Client: The target is a DUF2017 domain-containing protein from Actinomyces: MKAFAAVDGGWESQLEAWEREALAGLLLQVTTVLRADDDHPAETSADRALRAEAALAREALLPDASEDPEIAVAISARSRDDLRGLKDSRSRDAVAELLAPSGTGGAVRVPAGAEGAWLGALNDARLLLARRLGIDSPEAAEAIHSLADSMPSGSADPQVRERHAAAILYTMLTWWQESLVSGLLGD

The starting minibinder is: MLARILAKANRAMKTERGRRRLAEFLERTRDDSPSEWLRALDEFLEYAEENGGGDVDEFFRRFR

A model of the two together, with the target as the first chain:
């Protein structure tokens, strides 16, 4: 994974195929969570559990707009639909680019003017991972970065392995997003 | 349904051909409704596994 570099008409970053696969999978998960709908009947217990998880993830991606419950419900419903459409669109565009890069030599390309959409898509992916990892503070986030760098060998617990993989992905995504921010600030 | 869809998508992403086909599917379904899109994605991924990576044009011709 290379830092984003300025090119004519935008930014480019070279990623390995496995990096593009991991990030595309995560961003596809964002879009599937946003598109999941509870109005379909005849669900299995497994589907209900996944819908409950998806509902919690949507709350993280689509927070309430007001502390007044009546105003929050009205504003949240309209604002949530608008925000859902924005997050869905930018996540799908990012997935498509990661799956079939359009940049020079197969680089991931971020066109000039699309940087905000890309930063938002990457941030949505980080929010999904943060929910999964239980990150609720800067101190918890720092602990996860340390865990990604120093995971003890020999844990046989599949949940510990899955948490370590998610921590690696969160750290990788954070660094990659920051490389684009740094490029924008240095320009 | 979500777990099944995501598992199939991850398998499809393991090859460059699978990644290109999925990107093309995403482009072809840009305007689909949310519930129709998830169903279409599930069906496309199943078709692709059964047909060696799948062809997006053939999928839409057969399963439109």
């Amino acid at each position: 994974m290379k830092a984003f570099a300025a090119v004519d008409g935008g930014w480019e970053s070279q990623l390995e195929a496995w990096e593009r696969e991991a990030l595309a999978g995560l961003l596809l998960q964002v879009t599937t969570v946003l598109r999941a709908d509870d109005d379909h009947p005849a669900e299995t217990s497994a589907d209900r559990a996944l819908r409950a998880e998806a509902a919690l993830a949507r709350e993280a991606l689509l927070p309430d707009a007001s502390e007044d419950p009546e105003i929050a419900v009205a504003i949240s419903a309209r604002s949530r639909d608008d925000l859902r459409g924005l997050k869905d669109s930018r996540s799908r565009d990012a997935v498509a680019e990661l799956l079939a890069p359009s940049g020079t030599g197969g680089a991931v390309r971020v066109p000039a003017g699309a940087e905000g959409a890309w930063l938002g898509a990457l941030n949505d992916a980080r929010l999904l991972l943060a929910r999964r990892l239980g990150i609720d503070s800067p101190e918890a986030a720092e602990a996860i970065h340390s865990l990604a760098d120093s995971m003890p060998s020999g844990s046989a617990d599949p949940q510990v392995r899955e948490r370590h993989a998610a921590a690696i992905l969160y750290t990788m995504l954070t660094w990659w997003q920051e490389s684009l921010v740094s490029g924008l600030l240095g320009d | 349904m979500l777990a099944r869809i995501l598992a199939k998508a991850n398998r499809a992403m393991k090859t460059e051909r699978g990644r290109r086909r999925l990107a093309e599917f995403l482009e072809r379904t840009r305007d689909d409704s949310p519930s129709e899109w998830l169903r279409a994605l599930d069906e496309f991924l199943e078709y692709a596994e059964e047909n060696g990576g799948g062809d997006v044009d053939e999928f839409f011709r057969r399963f439109r």

Consultant: Every structure and outcome here comes from computer prediction, with no lab measurement behind it.

Client: The first trial is L6G+R19Y. Binder L6 rests against target Q29, and binder R19 touches target L99 near the like-charged R20. What is the predicted effect on binding?

Consultant: Decline, and a steep one, with no reliable pose. Glycine removes the leucine side chain and tends to loosen a helix, while tyrosine brings a bulky ring. Either could be responsible, and the starting design stays the reference.

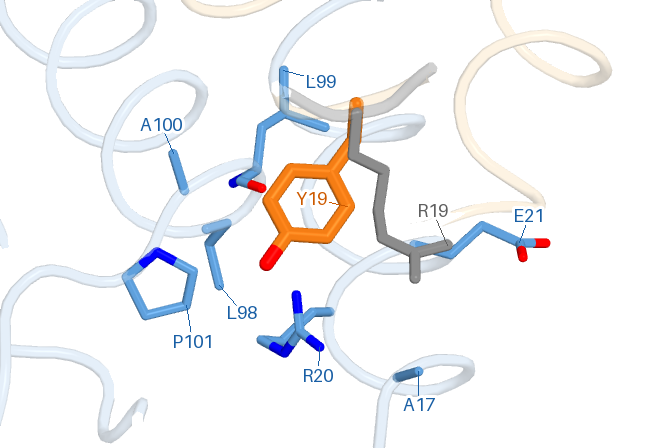
R19Y overlaid on the earlier design's pose near target R20, E21 and L99, with the old side chain gray, the new one orange and target residues blue. Only one of the repeated predictions is pictured each time, with dashes for its possible hydrogen bonds; some don't hold up in repeat predictions, and the text doesn't count them.

Client: L38, in the binder's third helix, lies against target T32 and R35. Is L38F expected to keep, gain or lose binding?

Consultant: Likely to keep it. The ring holds both contacts and reaches target A36, which binder L2 lets go. The site seems to tolerate a larger hydrophobic group, but the reference is unchanged.

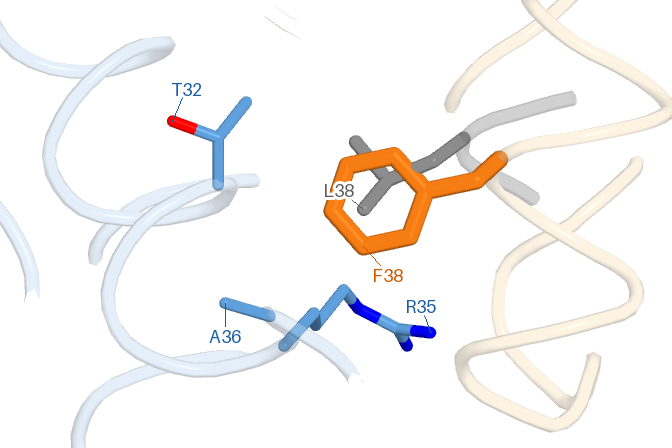
L38F beside target T32, R35 and A36.

Client: A23, in the second helix, touches target L99. Will A23M let the binder engage more strongly?

Consultant: No, about as strongly, by prediction. Methionine extends across target A96, L99 and A100, yet covering more surface brings no evident benefit. We keep alanine.

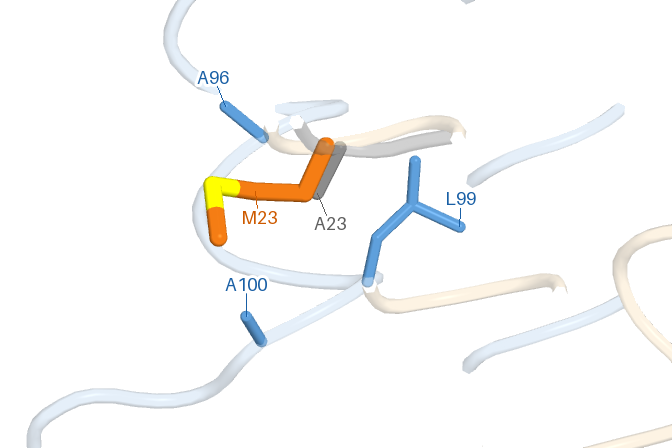
A23M with target A96, L99 and A100.

Client: Binder M13 sits against target A24, G25 and L99, and binder P34 against target R35. Would M13V+P34A be a step backward?

Consultant: Yes, predicted binding worsens, and the pose becomes uncertain. Valine is shorter and less suited to helices, so it may fail to fill methionine's place, though the alanine could also contribute. Neither is kept.

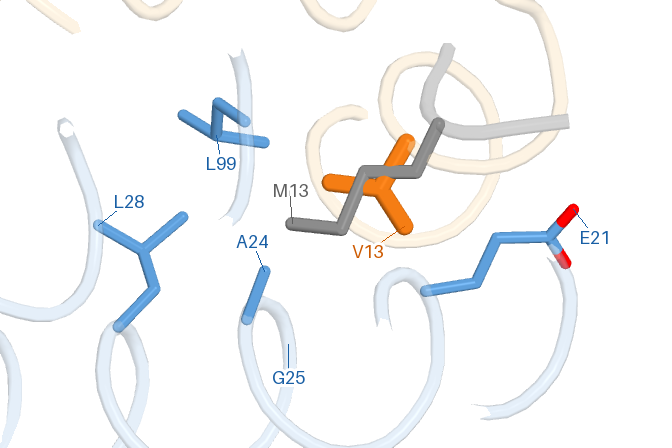
M13V near target A24, G25, L28 and L99.

Client: In the first helix, L2 contacts target A36, and A9 only grazes target L28. Would swapping the reference for L2I+A9L improve our hit?

Consultant: No, it is a major predicted setback, with no dependable placement on the target. Leucine may need more room than position 9 offers, but this pair cannot separate that from the change at position 2.

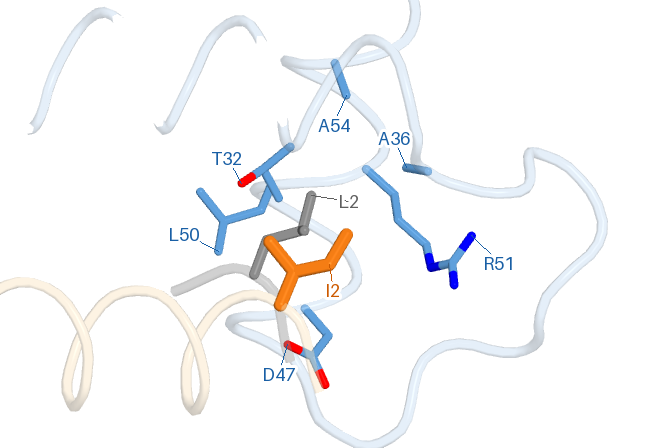
L2I near target T32, A36, D47 and L50.

Client: P34, at the start of the binder's third helix, leans on target R35. Give me a word for the modelled effect of P34Q.

Consultant: Improvement. Glutamine still leans on R35, while binder A23 loses target L99 and binder L26 loses a backbone hydrogen bond to target R92. Those contacts don't explain the gain, though a flexible polar side chain may suit this spot. The P34Q variant becomes the reference.

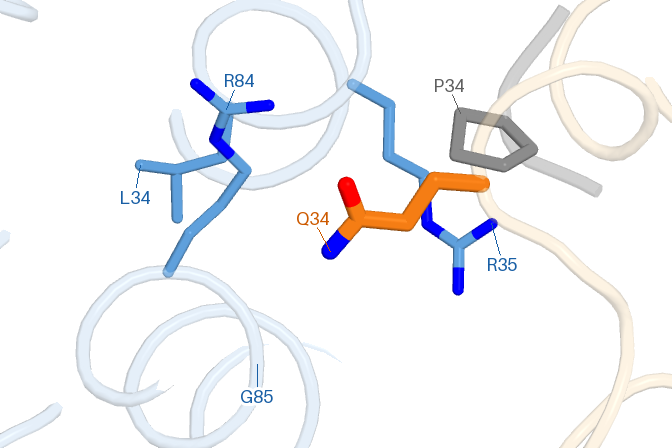
P34Q beside target L34 and R35.

Client: Binder W37 nestles against target T31, R35 and R92. Should we expect W37E to keep, gain or lose binding?

Consultant: Likely to lose a great deal, and no convincing pose emerges. Glutamate might look like a partner for the arginines, but their long side chains also offer surface for an aromatic ring. That broad packing probably matters more than charge, so tryptophan stays.

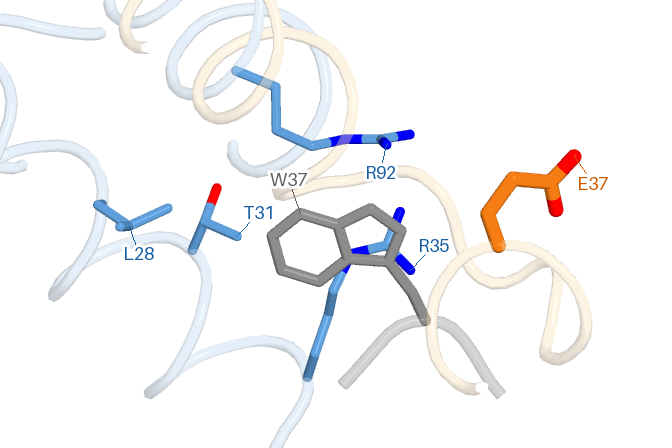
W37E overlaid on the earlier design's pose, among target L28, T31, R35 and R92.

Client: In this reference, R19 forms a salt bridge with target E21 and touches L99, still near R20. Binder T29 has a backbone hydrogen bond to target R92. Will R19F+T29D engage more strongly?

Consultant: No, far less strongly in the prediction, which settles on no trustworthy pose. Phenylalanine removes the possible repulsion but also the salt bridge, and aspartate may destabilize the second helix. Both aromatic replacements of R19 come with another change, so arginine's own importance is unresolved. We retain R19 and T29.

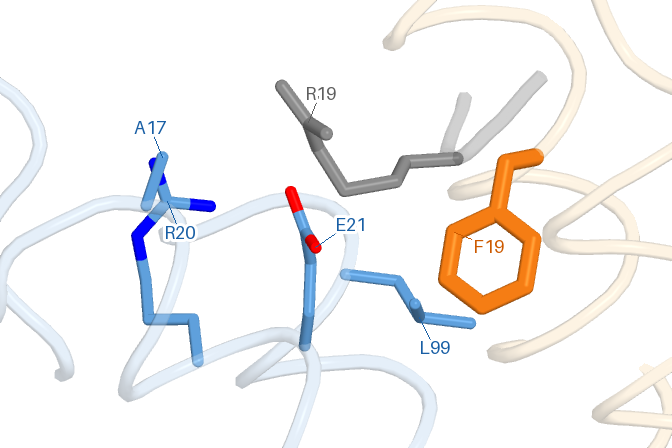
R19F overlaid on the earlier design's pose, near target R20, E21 and L99.

Client: Binder L26 contacts target V95 and A96, and binder L38 now covers target T32, R35 and A36. Would L26Q+L38Q be a step backward?

Consultant: Yes, computed binding worsens sharply, and the pose is unreliable. Burying polar amides in place of leucines probably costs hydrophobic packing, at the interface or within the binder. We cannot apportion the loss, and both leucines stay.

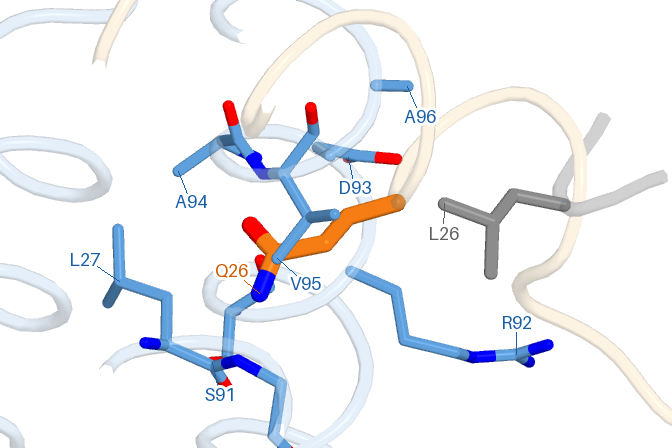
L26Q overlaid on the earlier design's pose, near target R92, V95 and A96.

Client: E27, in the second helix, has no lasting contact with the target. Would moving to E27R improve our hit?

Consultant: Yes, a predicted improvement. Arginine hydrogen-bonds to the backbone of target A100, and binder A23 picks up target A96, although L2 and L38 both lose target A36. A long hydrogen-bond donor can plausibly reach a carbonyl that glutamate cannot use. E27R joins P34Q in the reference.

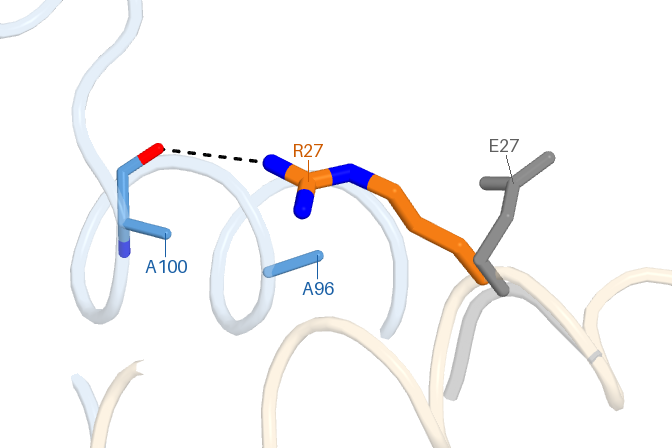
E27R with target A96 and A100.

Client: Binder L2 now has a backbone hydrogen bond to target D47, and L38 rests on target T32 and R35. What is predicted for L2N+L38F?

Consultant: Improvement. Asparagine touches target T32 and hydrogen-bonds to R35, while phenylalanine adds target T31. Binder L6 gains target L28 and T32, and M13 trades target G25 for L28, though T29 and Q34 lose backbone hydrogen bonds. The first helix may be seating better. L38F alone was neutral earlier, which hints at L2N, but the reference has changed since and the two may cooperate. Both are carried forward.

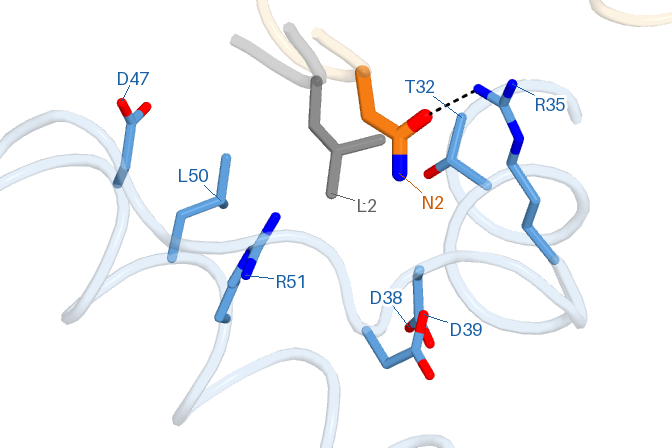
L2N near target T32, R35 and D47.

Client: A7, in the first helix, makes no consistent target contact. Is A7R expected to keep, gain or lose binding?

Consultant: Likely to keep it. Arginine finds no stable partner either. Binder T29 regains its backbone bond to target R92, while W37 slips off target L28. Position 7 appears peripheral, and the reference stands.

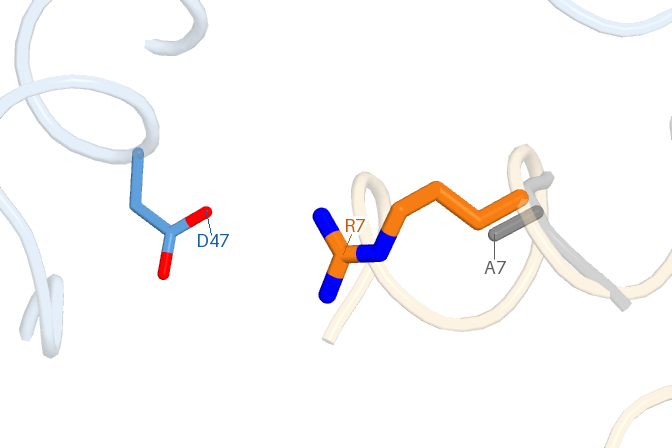
A7R with target D47.

Client: Binder A9 still just brushes target L28. Will A9I let the binder engage more strongly?

Consultant: No, much less strongly, according to the prediction. Isoleucine itself hardly meets L28, while binder L6 loses target L28 and Q29, and N2 loses target T32. Gains elsewhere, including R19's salt bridge to target E21, do not compensate. Extra bulk probably displaces the first helix, which would also fit the earlier trial containing A9L. Alanine stays.

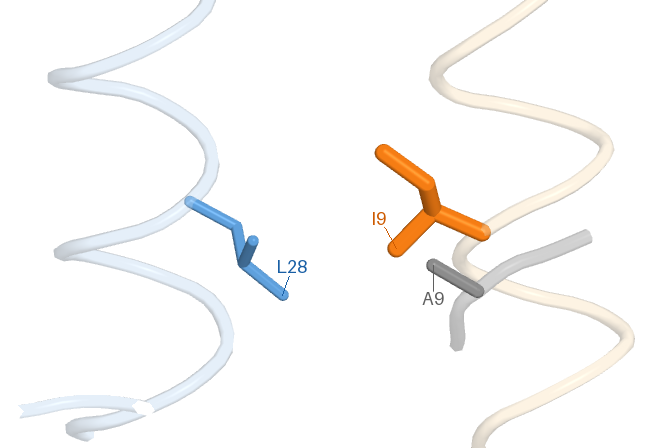
A9I beside target L28.

Client: Binder Q34 now hydrogen-bonds to the backbone of target L34 and A36, and lies along R35. Would returning to proline with Q34P be a step backward?

Consultant: Yes, modelled binding worsens greatly. Proline sits against target D88 instead. Binder N2 loses its bond to target R35, R30 loses its backbone bond to target R92, and F38 leaves target T31, although T29 regains R92. Proline cannot donate hydrogen bonds, so the third helix probably loses an anchor. We keep glutamine.

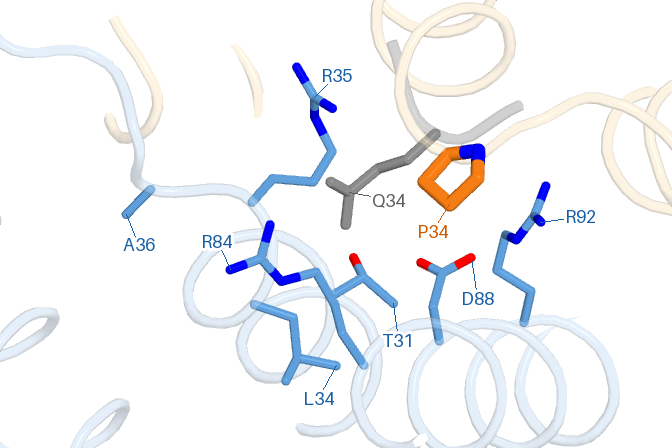
Q34P among target L34, R35, A36 and D88.

Client: Take the same glutamine, with its bonds to the target backbone and its contact with R35. Would swapping the reference for Q34E improve our hit?

Consultant: No, a predicted setback. Glutamate ends up against the like-charged target D88, and N2 and R30 lose the same bonds as with proline. Glutamate has nearly glutamine's shape but lacks its donor group, which suggests that the amide matters here. Repulsion from D88 may add to the cost.

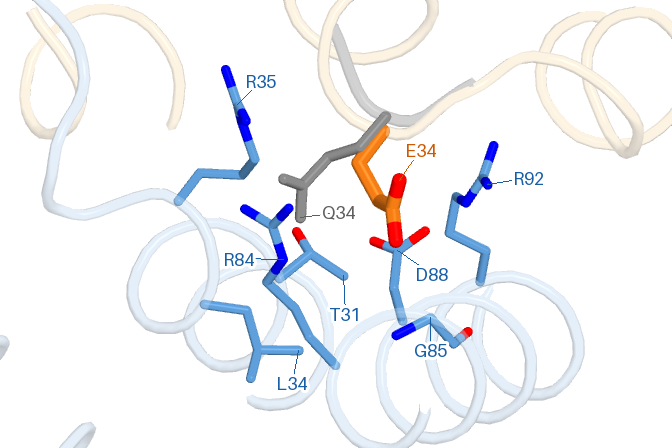
Q34E near target L34, R35 and D88.

Client: Which design comes out best overall?

Consultant: The one carrying L2N+E27R+P34Q+L38F, predicted to bind far better than the start, with a confidently modelled interface: MNARILAKANRAMKTERGRRRLAEFLRRTRDDSQSEWFRALDEFLEYAEENGGGDVDEFFRRFR

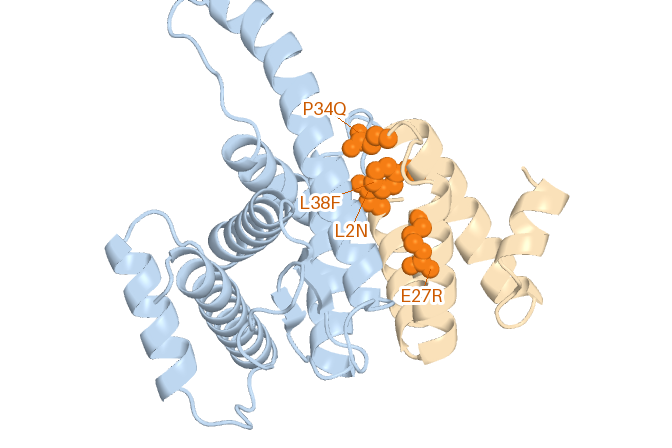
The whole final complex, with the target pale blue, the binder pale orange and the side chains that differ from the start as orange spheres.

Client: What does this target want from a binder?

Consultant: The predictions favor hydrophobic packing along its helices, with polar contacts at the edges. Binder W37 supplies a large ring against target L28, T31 and R92, and position 38 accepts leucine or phenylalanine against T32 and R35. Binder L6 and M13 cover target L28, while L22, A23 and L26 cover the patch formed by target V95, A96 and L99. Support for L6, M13 and L26 rests on contacts and paired replacements only.

Among polar positions, the clearest preference is glutamine at 34, bonding to the target backbone around R35. Arginine at 27 is favored too, although its bond to target A100 is not a steady feature of the final model. Asparagine at 2 partners target R35, and binder K14 and R30 form salt bridges with target E21 and D93.

The predictions argue against bulk at binder position 9, glutamate at 37, proline or glutamate at 34, and making 26 and 38 polar together. The longer side chains tried at 7 and 23 are tolerated but bring no expected gain.